A minibinder for a plant acid phosphatase, swap by swap

The binder covers a largely hydrophobic patch on an acid phosphatase from flowering plants (Mesangiospermae). One face of a target helix lies beside aromatic side chains from neighbouring strands and loops, with lysine and arginine around the rim. The binder is a helical protein of 69 residues.

Target sequence: MGRTWVFDVDETSLFNLPYFAKHGFGAEIFNPTLFYEWVDSAKGPALPATLMLYRKVISLGFKVVFLTGRTEAHRKGTEANLKWAGYPTWERLILRGASDSKSTAIAYKSNERKKLEEKYGYRIHGNIGDEWSDIIGTNIGNRTFKLPDPMYYVG

Starting binder sequence: SEEEIYEFIALLQEFGALERSIAENGPDPKVVRRALEVLAQRKEALGSVAEDDPRYFRRKKRKLERMLQ

Computed backbone of the complex, before any changes:
Amino acid sequence: MGRTWVFDVDETSLFNLPYFAKHGFGAEIFNPTLFYEWVDSAKGPALPATLMLYRKVISLGFKVVFLTGRTEAHRKGTEANLKWAGYPTWERLILRGASDSKSTAIAYKSNERKKLEEKYGYRIHGNIGDEWSDIIGTNIGNRTFKLPDPMYYVG
Amino acid sequence: SEEEIYEFIALLQEFGALERSIAENGPDPKVVRRALEVLAQRKEALGSVAEDDPRYFRRKKRKLERMLQ
Repeated sequence: MGRTWVFDVDETSLFNLPYFAKHGFGAEIFNPTLFYEWVDSAKGPALPATLMLYRKVISLGFKVVFLTGRTEAHRKGTEANLKWAGYPTWERLILRGASDSKSTAIAYKSNERKKLEEKYGYRIHGNIGDEWSDIIGTNIGNRTFKLPDPMYYVG
Repeated sequence: SEEEIYEFIALLQEFGALERSIAENGPDPKVVRRALEVLAQRKEALGSVAEDDPRYFRRKKRKLERMLQ
């Protein structure tokens, strides 16, 4: 217990390109209902680099925590997707609750990492994300790593 | 060790930068050959974990090799 790596979910562990391809690659106004229907479908594939890192981390005896801006209403779909995509286990899956609905992403993620270390006694060895909200803030672990974005933009 | 994870992440980051260069600037042979070298180093660093997805490395390698032809 104690030694953990923290992974973001969207655009880090799970790839939402099939959703974005059907919805104009950001040309459409974001529709939360349609996006969460996609989330509940549990068909987001893993980003291969992140999956390989996850497997390496597990193989060395570390625990994995998933920390996501997805909300608690979508816990079951998110769990199903992670398992389907090749992430069968985690120490914790942390989703945004009602009390976090108005927090910035930085504030929300900082508070949850603080709870991991101070309340639950974990030691965060690494923190993996694709956006600044995932890698800036407090309790970011020994090192923070921004993985390369998917190559959506070729062409 | 934790050092092994850091080294593996560095390989992931370098490979991503090389892929971005190819996408943005075209498949410069020097960049493509470095990408092939880094891909091989990624596979080696994974060890037995690489066996979980053996097609990934083969497909990536084939794609890069075609860029040199």

All structures and binding outcomes here are a model's predictions, and none comes from an experiment.

At the start, the binder's first helix lays Ile5, Tyr6, Phe8 and Ile9 across the patch, while its later helices meet target Met52, Arg55 and Lys56. Each variant is made from the running best and compared with it, and its swaps carry forward only if it takes over that role.

The first variant swaps binder Ala23 to Lys, at a spot in the first helix that only grazes target Met151. The modelled interface is essentially unchanged, and alanine stays. The lysine brushes target Met151, Tyr152 and Val154 without settling against them, which suggests that this position lies at the fringe of the site.

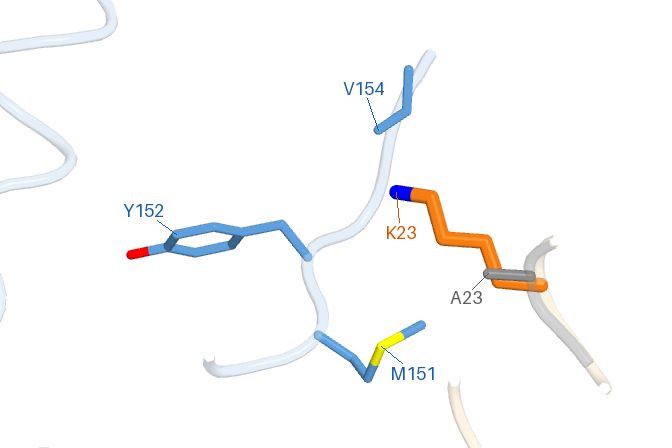
Binder Ala23 to Lys near target Met151, Tyr152 and Val154, with the old side chain gray, the new one orange and target residues blue. Each close-up shows one of several predicted models, with close polar atoms joined by dashes; some don't hold up in repeat predictions, and the text doesn't count them.

In the fourth helix, binder Phe57 rests against target Met52. With a swap of Phe57 to Leu, the design is far less likely to bind, by the model, and is set aside. It has no reliable placement on the target, so its contacts cannot be read. Methionine often pairs well with aromatic rings, and leucine may be a poor substitute for that broad surface.

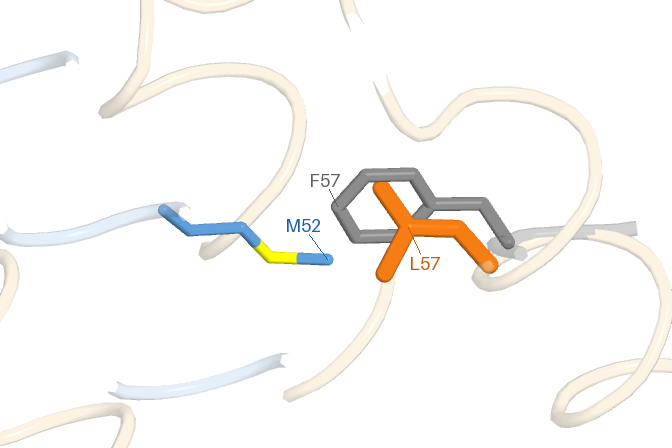
Binder Phe57 to Leu beside target Met52, with the variant laid onto the earlier design's pose.

Next comes binder Asp52 to Lys in the third helix, where the aspartate lies against target Arg55 and forms a salt bridge with it. The modelled interface improves, making this the running best. Lysine still lies along Arg55, without the bridge, and binder Arg20 gains contact with target Tyr152. These contacts do not clearly explain the gain, but the salt bridge appears dispensable in this setting.

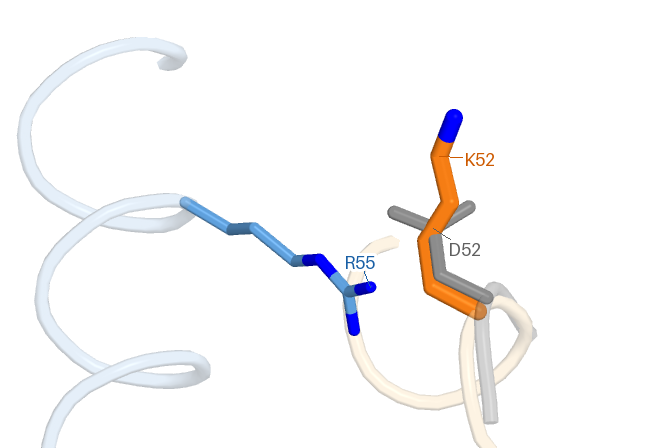
Binder Asp52 to Lys beside target Arg55.

Two binder swaps now come together, Ile5 to Met and Val49 to Asn. The isoleucine nests among target Trp5, Val57, Leu60 and Phe62, and the valine touches target Arg55. The modelled interface deteriorates sharply, and neither swap is kept. No dependable bound arrangement emerges. Both swaps remove a branched hydrophobic side chain, so either could have loosened the fit.

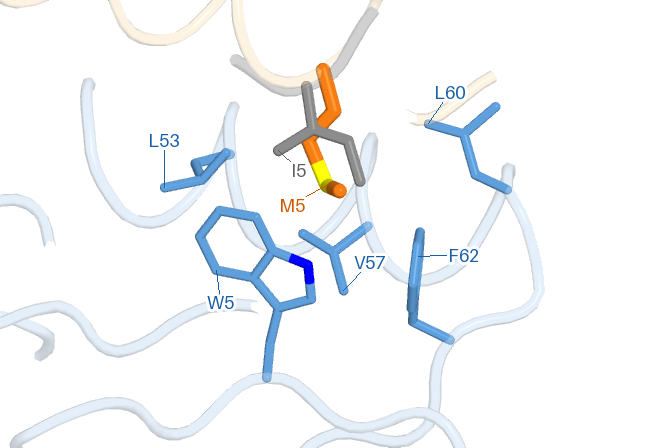
Binder Ile5 to Met among target Trp5, Leu53, Val57, Leu60 and Phe62.

Another variant pairs binder Glu19 to Ile with Lys52 to Tyr. The glutamate skims target Tyr153, while the lysine lies on target Arg55. By the model, this design is less likely to bind, so the running best stands. Binder Ile19 and Phe15 now meet Tyr153, and binder Tyr52 meets target Met52. Binder Glu2, Glu4 and Val49 each lose a contact, however, so the new packing may come at the expense of the old.

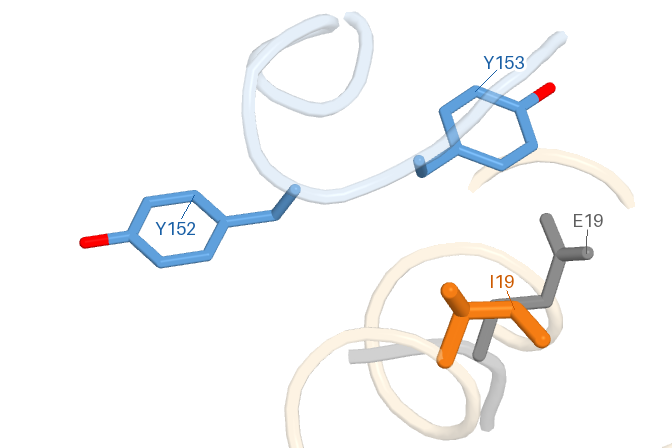
Binder Glu19 to Ile near target Tyr152 and Tyr153.

Binder Asp53 sits in a loop, just within reach of target Arg55. Swapping Asp53 to Phe leaves predicted binding about level, and the swap is not adopted. The ring covers target Leu51, Met52 and Arg55, but contacts shift elsewhere, and binder Glu2 loses a hydrogen bond to target Asn142. Gains and losses may cancel here.

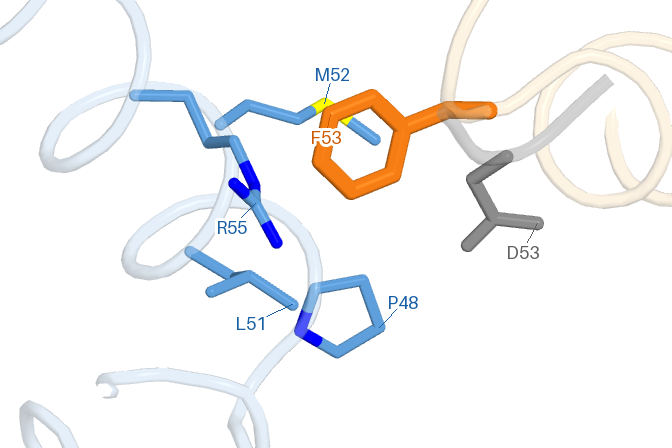
Binder Asp53 to Phe near target Pro48, Leu51, Met52 and Arg55.

Back in the first helix, binder Phe8 to Leu replaces a ring that presses on target Met52 and Leu53. The variant is more likely to bind, by the model, and becomes the running best, carrying Leu8 and Lys52. Leucine contacts target Leu53 and Lys56, and binder Val49 now reaches Lys56 too. A more compact side chain plausibly lets the binder settle better against the target helix.

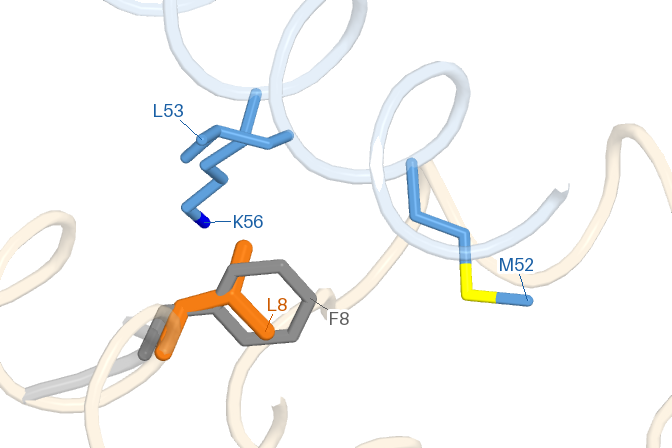
Binder Phe8 to Leu beside target Met52, Leu53 and Lys56.

The same binder position changes again with Leu8 to Met, at the contact with target Leu53 and Lys56. The modelled interface deteriorates greatly, and leucine is retained. Methionine touches the same residues, but the hydrogen bond from the backbone of binder Ala45 to Lys56 disappears. Since phenylalanine, leucine and methionine are all hydrophobic, the preference is probably for leucine's short, branched shape.

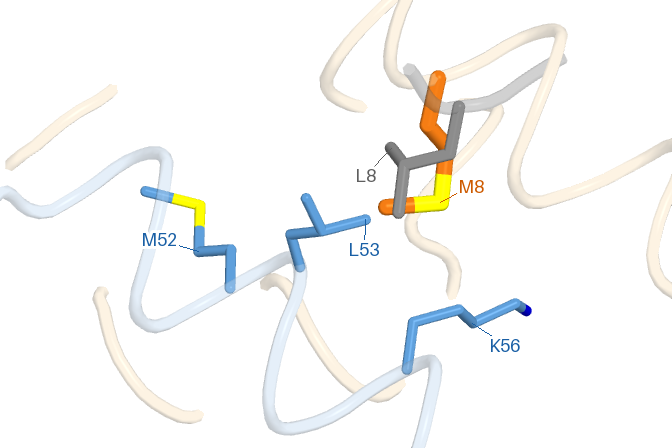
Binder Leu8 to Met beside target Met52, Leu53 and Lys56.

Binder Ile9 to Met is then combined with Tyr56 to Leu. The isoleucine sits against target Trp5, Leu53 and Phe145, and the tyrosine against target Pro48 and Met52. The modelled interface holds steady, leaving the running best in place. Methionine keeps the old partners and adds target Ile128, while binder Leu56 and Phe57 no longer hold their places on Met52. Extra packing in one area may offset the loss in the other.

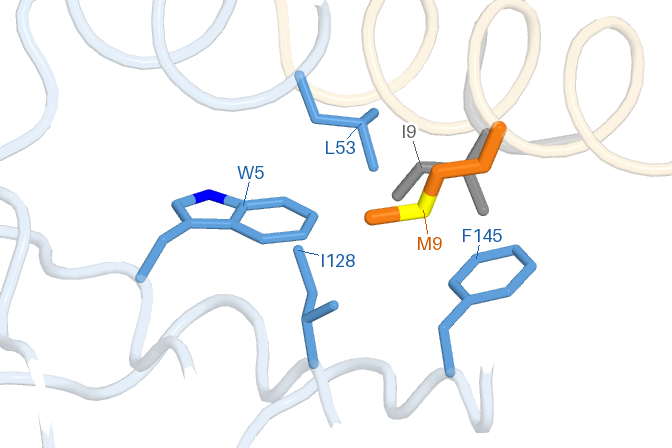
Binder Ile9 to Met among target Trp5, Leu53, Ile128 and Phe145.

The next pair is binder Arg20 to Glu and Phe57 to Ile, whose old side chains lean on target Met151 and Met52 respectively. The model makes binding less likely, and both swaps are dropped. Glutamate hardly reaches Met151, and isoleucine finds no lasting partner. This agrees with a preference for a ring at binder position 57, although the charge reversal could also contribute.

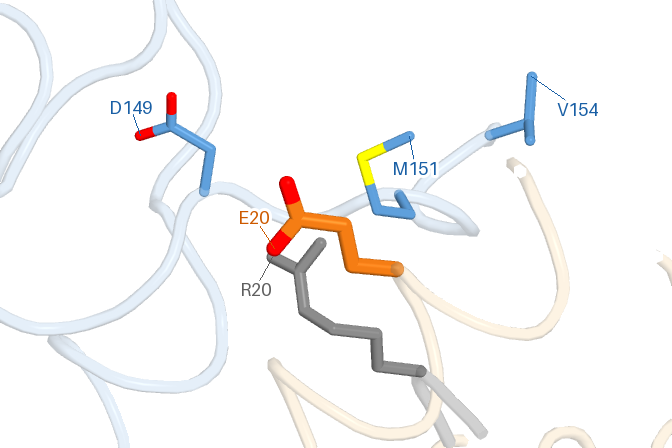
Binder Arg20 to Glu near target Asp149, Met151 and Val154.

Binder Ala45 to Glu, in the second helix, comes with Lys52 to Asp. The alanine's backbone hydrogen-bonds to target Lys56, and the lysine rests on target Arg55. A large deterioration of the modelled interface follows, and the variant is discarded. Aspartate restores the salt bridge to Arg55, but Glu45 loses the backbone bond and only grazes Lys56. That loss is a plausible cause, though this variant does not separate the swaps.

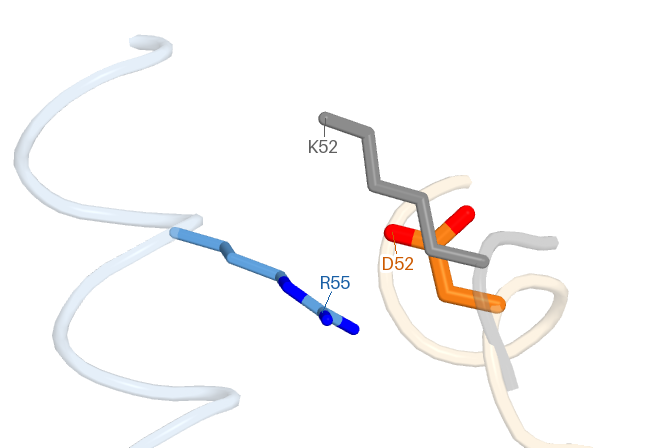
Binder Lys52 to Asp beside target Arg55.

Binder Gln13, in the first helix, hydrogen-bonds to the backbone of target Lys146. After a swap of Gln13 to Glu, the modelled interface deteriorates, so glutamine remains. The bond is gone, leaving faint contact with target Phe145. The likely reason is that glutamine's amide can donate a hydrogen bond to a backbone carbonyl, whereas a charged glutamate cannot.

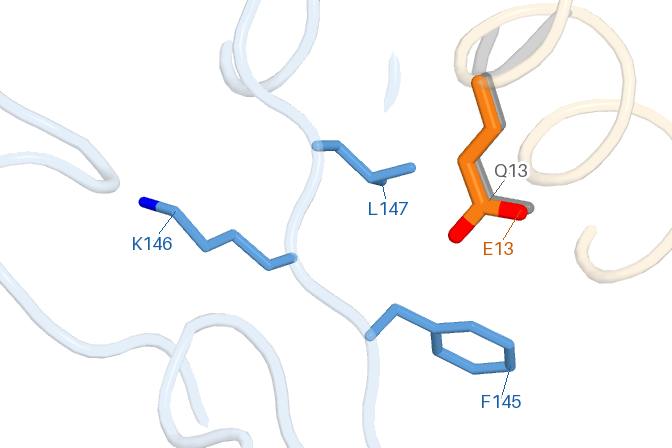
Binder Gln13 to Glu near target Phe145, Lys146 and Leu147.

In another variant, binder Arg20 to Asp joins Asp53 to Trp. The arginine lies on target Met151, and the loop aspartate lightly touches target Arg55. The design is about as likely to bind as before, by the model, and is not carried forward. Tryptophan spreads over target Leu51, Met52 and Arg55, but Asp20 has no stable contact, and binder Lys52 sits close to the likewise positive Arg55. Repulsion and lost contacts may offset the added packing.

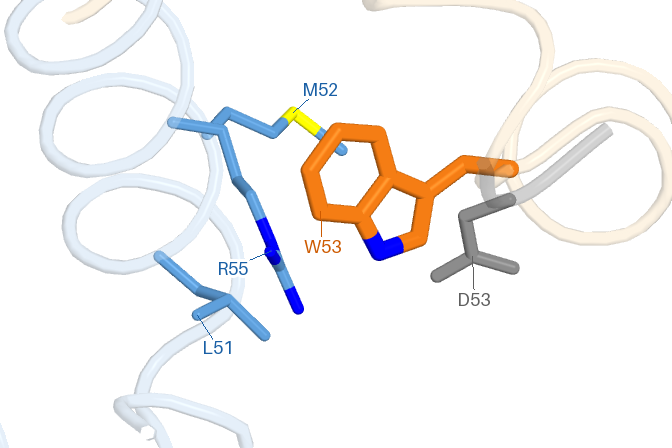
Binder Asp53 to Trp beside target Leu51, Met52 and Arg55.

Binder Lys52 to Asp and Asp53 to Phe now change adjacent residues, the first resting on target Arg55 and the second just brushing it. The modelled interface improves, and this variant, which retains Leu8, becomes the running best. Asp52 forms the salt bridge with Arg55, while Phe53 covers target Leu51, Met52 and Arg55. Phe53 made little difference beside Lys52, and Asp52 was the poorer choice beside Asp53, so the positions seem to depend on each other. Perhaps an acid works best here with a hydrophobic neighbour to shelter its bridge, though Leu8 was also absent from those earlier comparisons.

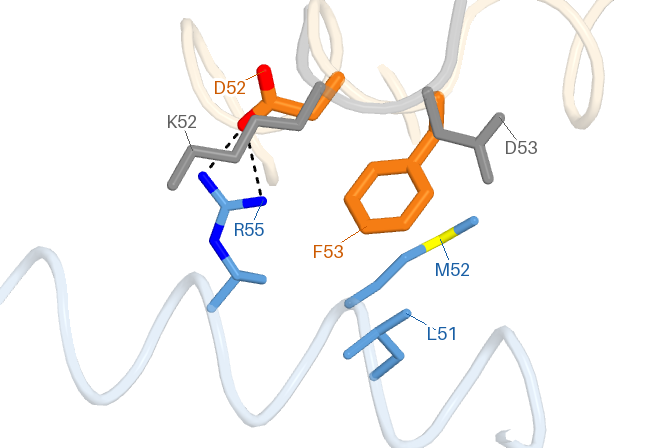
Binder Asp53 to Phe and Lys52 to Asp beside target Leu51, Met52 and Arg55.

Binder Tyr6 lies against target Trp5, Arg143 and Phe145. Swapping Tyr6 to Glu makes no clear difference to predicted binding, and tyrosine stays. Glutamate keeps the Phe145 contact and forms a salt bridge with Arg143, which may compensate for the lost aromatic packing.

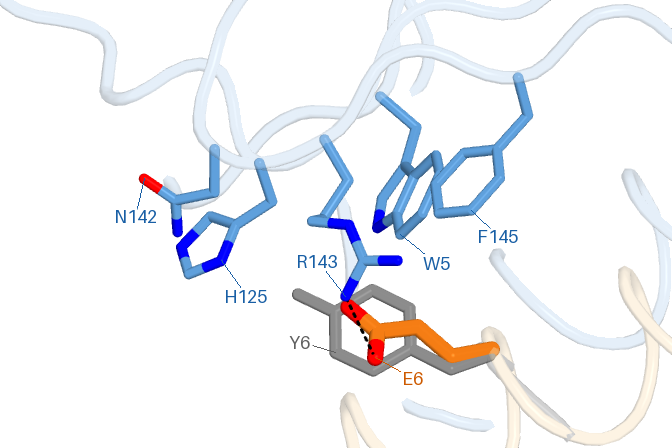
Binder Tyr6 to Glu near target Trp5, His125, Asn142, Arg143 and Phe145.

Binder Tyr6 to Thr is paired with Phe57 to Ile, replacing that same tyrosine and the ring on target Met52. By the model, binding becomes far less likely, and the running best is unchanged. The binder cannot be placed with confidence. Threonine offers neither a ring nor a charge, and isoleucine also lacks a ring, so two separate anchors may be weakened at once.

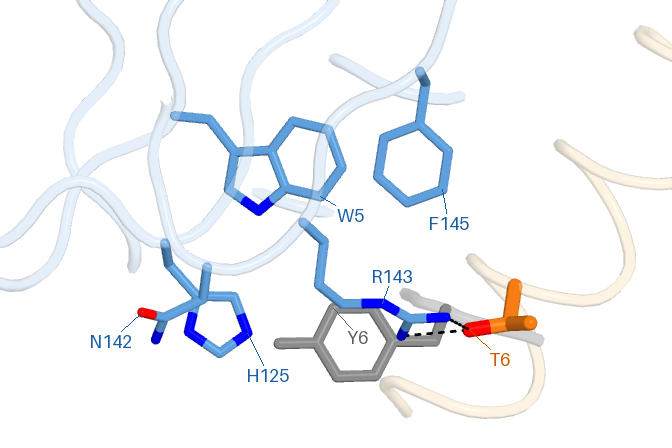
Binder Tyr6 to Thr near target Trp5, His125, Asn142, Arg143 and Phe145.

Binder Ala45 to Tyr alters the residue whose backbone bonds to target Lys56. The modelled interface deteriorates, and alanine is kept. The backbone bond survives, but the ring adds no contact, and binder Glu4 loses its touch on target Leu60. The contacts explain little, though the extra bulk may disturb how the helices sit.

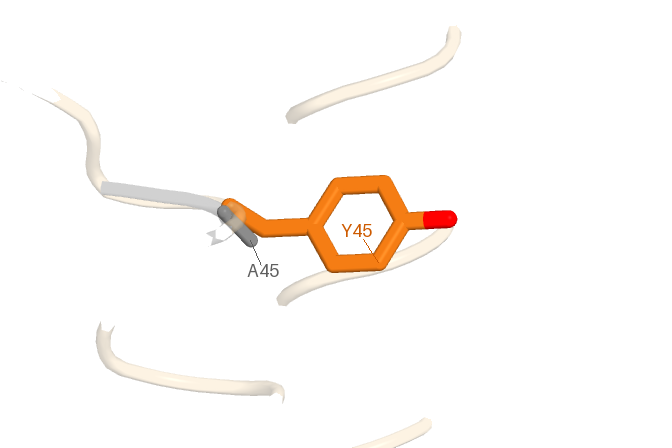
Binder Ala45 to Tyr, with no target residue close enough to be drawn.

The best design overall differs from the start by Phe8 to Leu and Asp53 to Phe, with position 52 back at its original aspartate. It is far more likely to bind than the start, by the model, and its interface is predicted with confidence.

Final binder sequence: SEEEIYELIALLQEFGALERSIAENGPDPKVVRRALEVLAQRKEALGSVAEDFPRYFRRKKRKLERMLQ

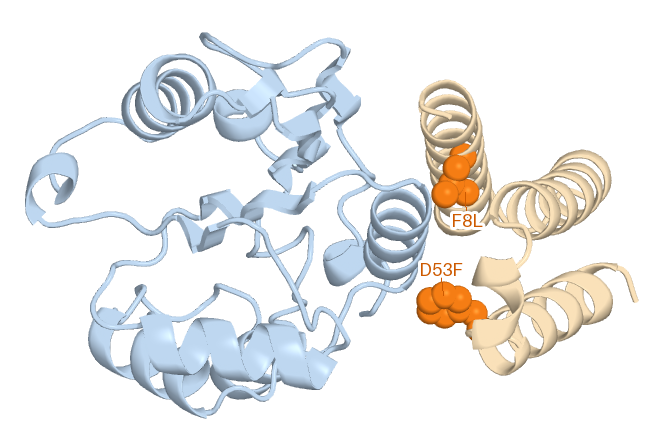
The final complex, with the target pale blue, the binder pale orange and the changed side chains, Leu8 and Phe53, as orange spheres.

Against this target, the predictions favor a first helix with a hydrophobic face: binder Ile5 and Ile9 around target Trp5, and a compact leucine at position 8 against target Leu53 and Lys56. Binder position 6 accepts either tyrosine or a glutamate that pairs with target Arg143, while position 13 does better with an amide that can bond to the backbone of target Lys146. Along the target helix, they favor a small alanine at binder position 45 with its backbone bonded to Lys56, an aromatic ring at 57 on target Met52, and binder Asp52 together with Phe53 around target Arg55.

The swaps to avoid, by the model, are methionine at binder position 8, glutamate at 13, tyrosine at 45 and leucine at 57. Isoleucine at 57, glutamate at 45 and changes to Ile5 or Val49 are also suspect, though seen only in paired swaps. Reaching toward the target's outlying stretch from Met151 to Val154 shows no clear predicted benefit.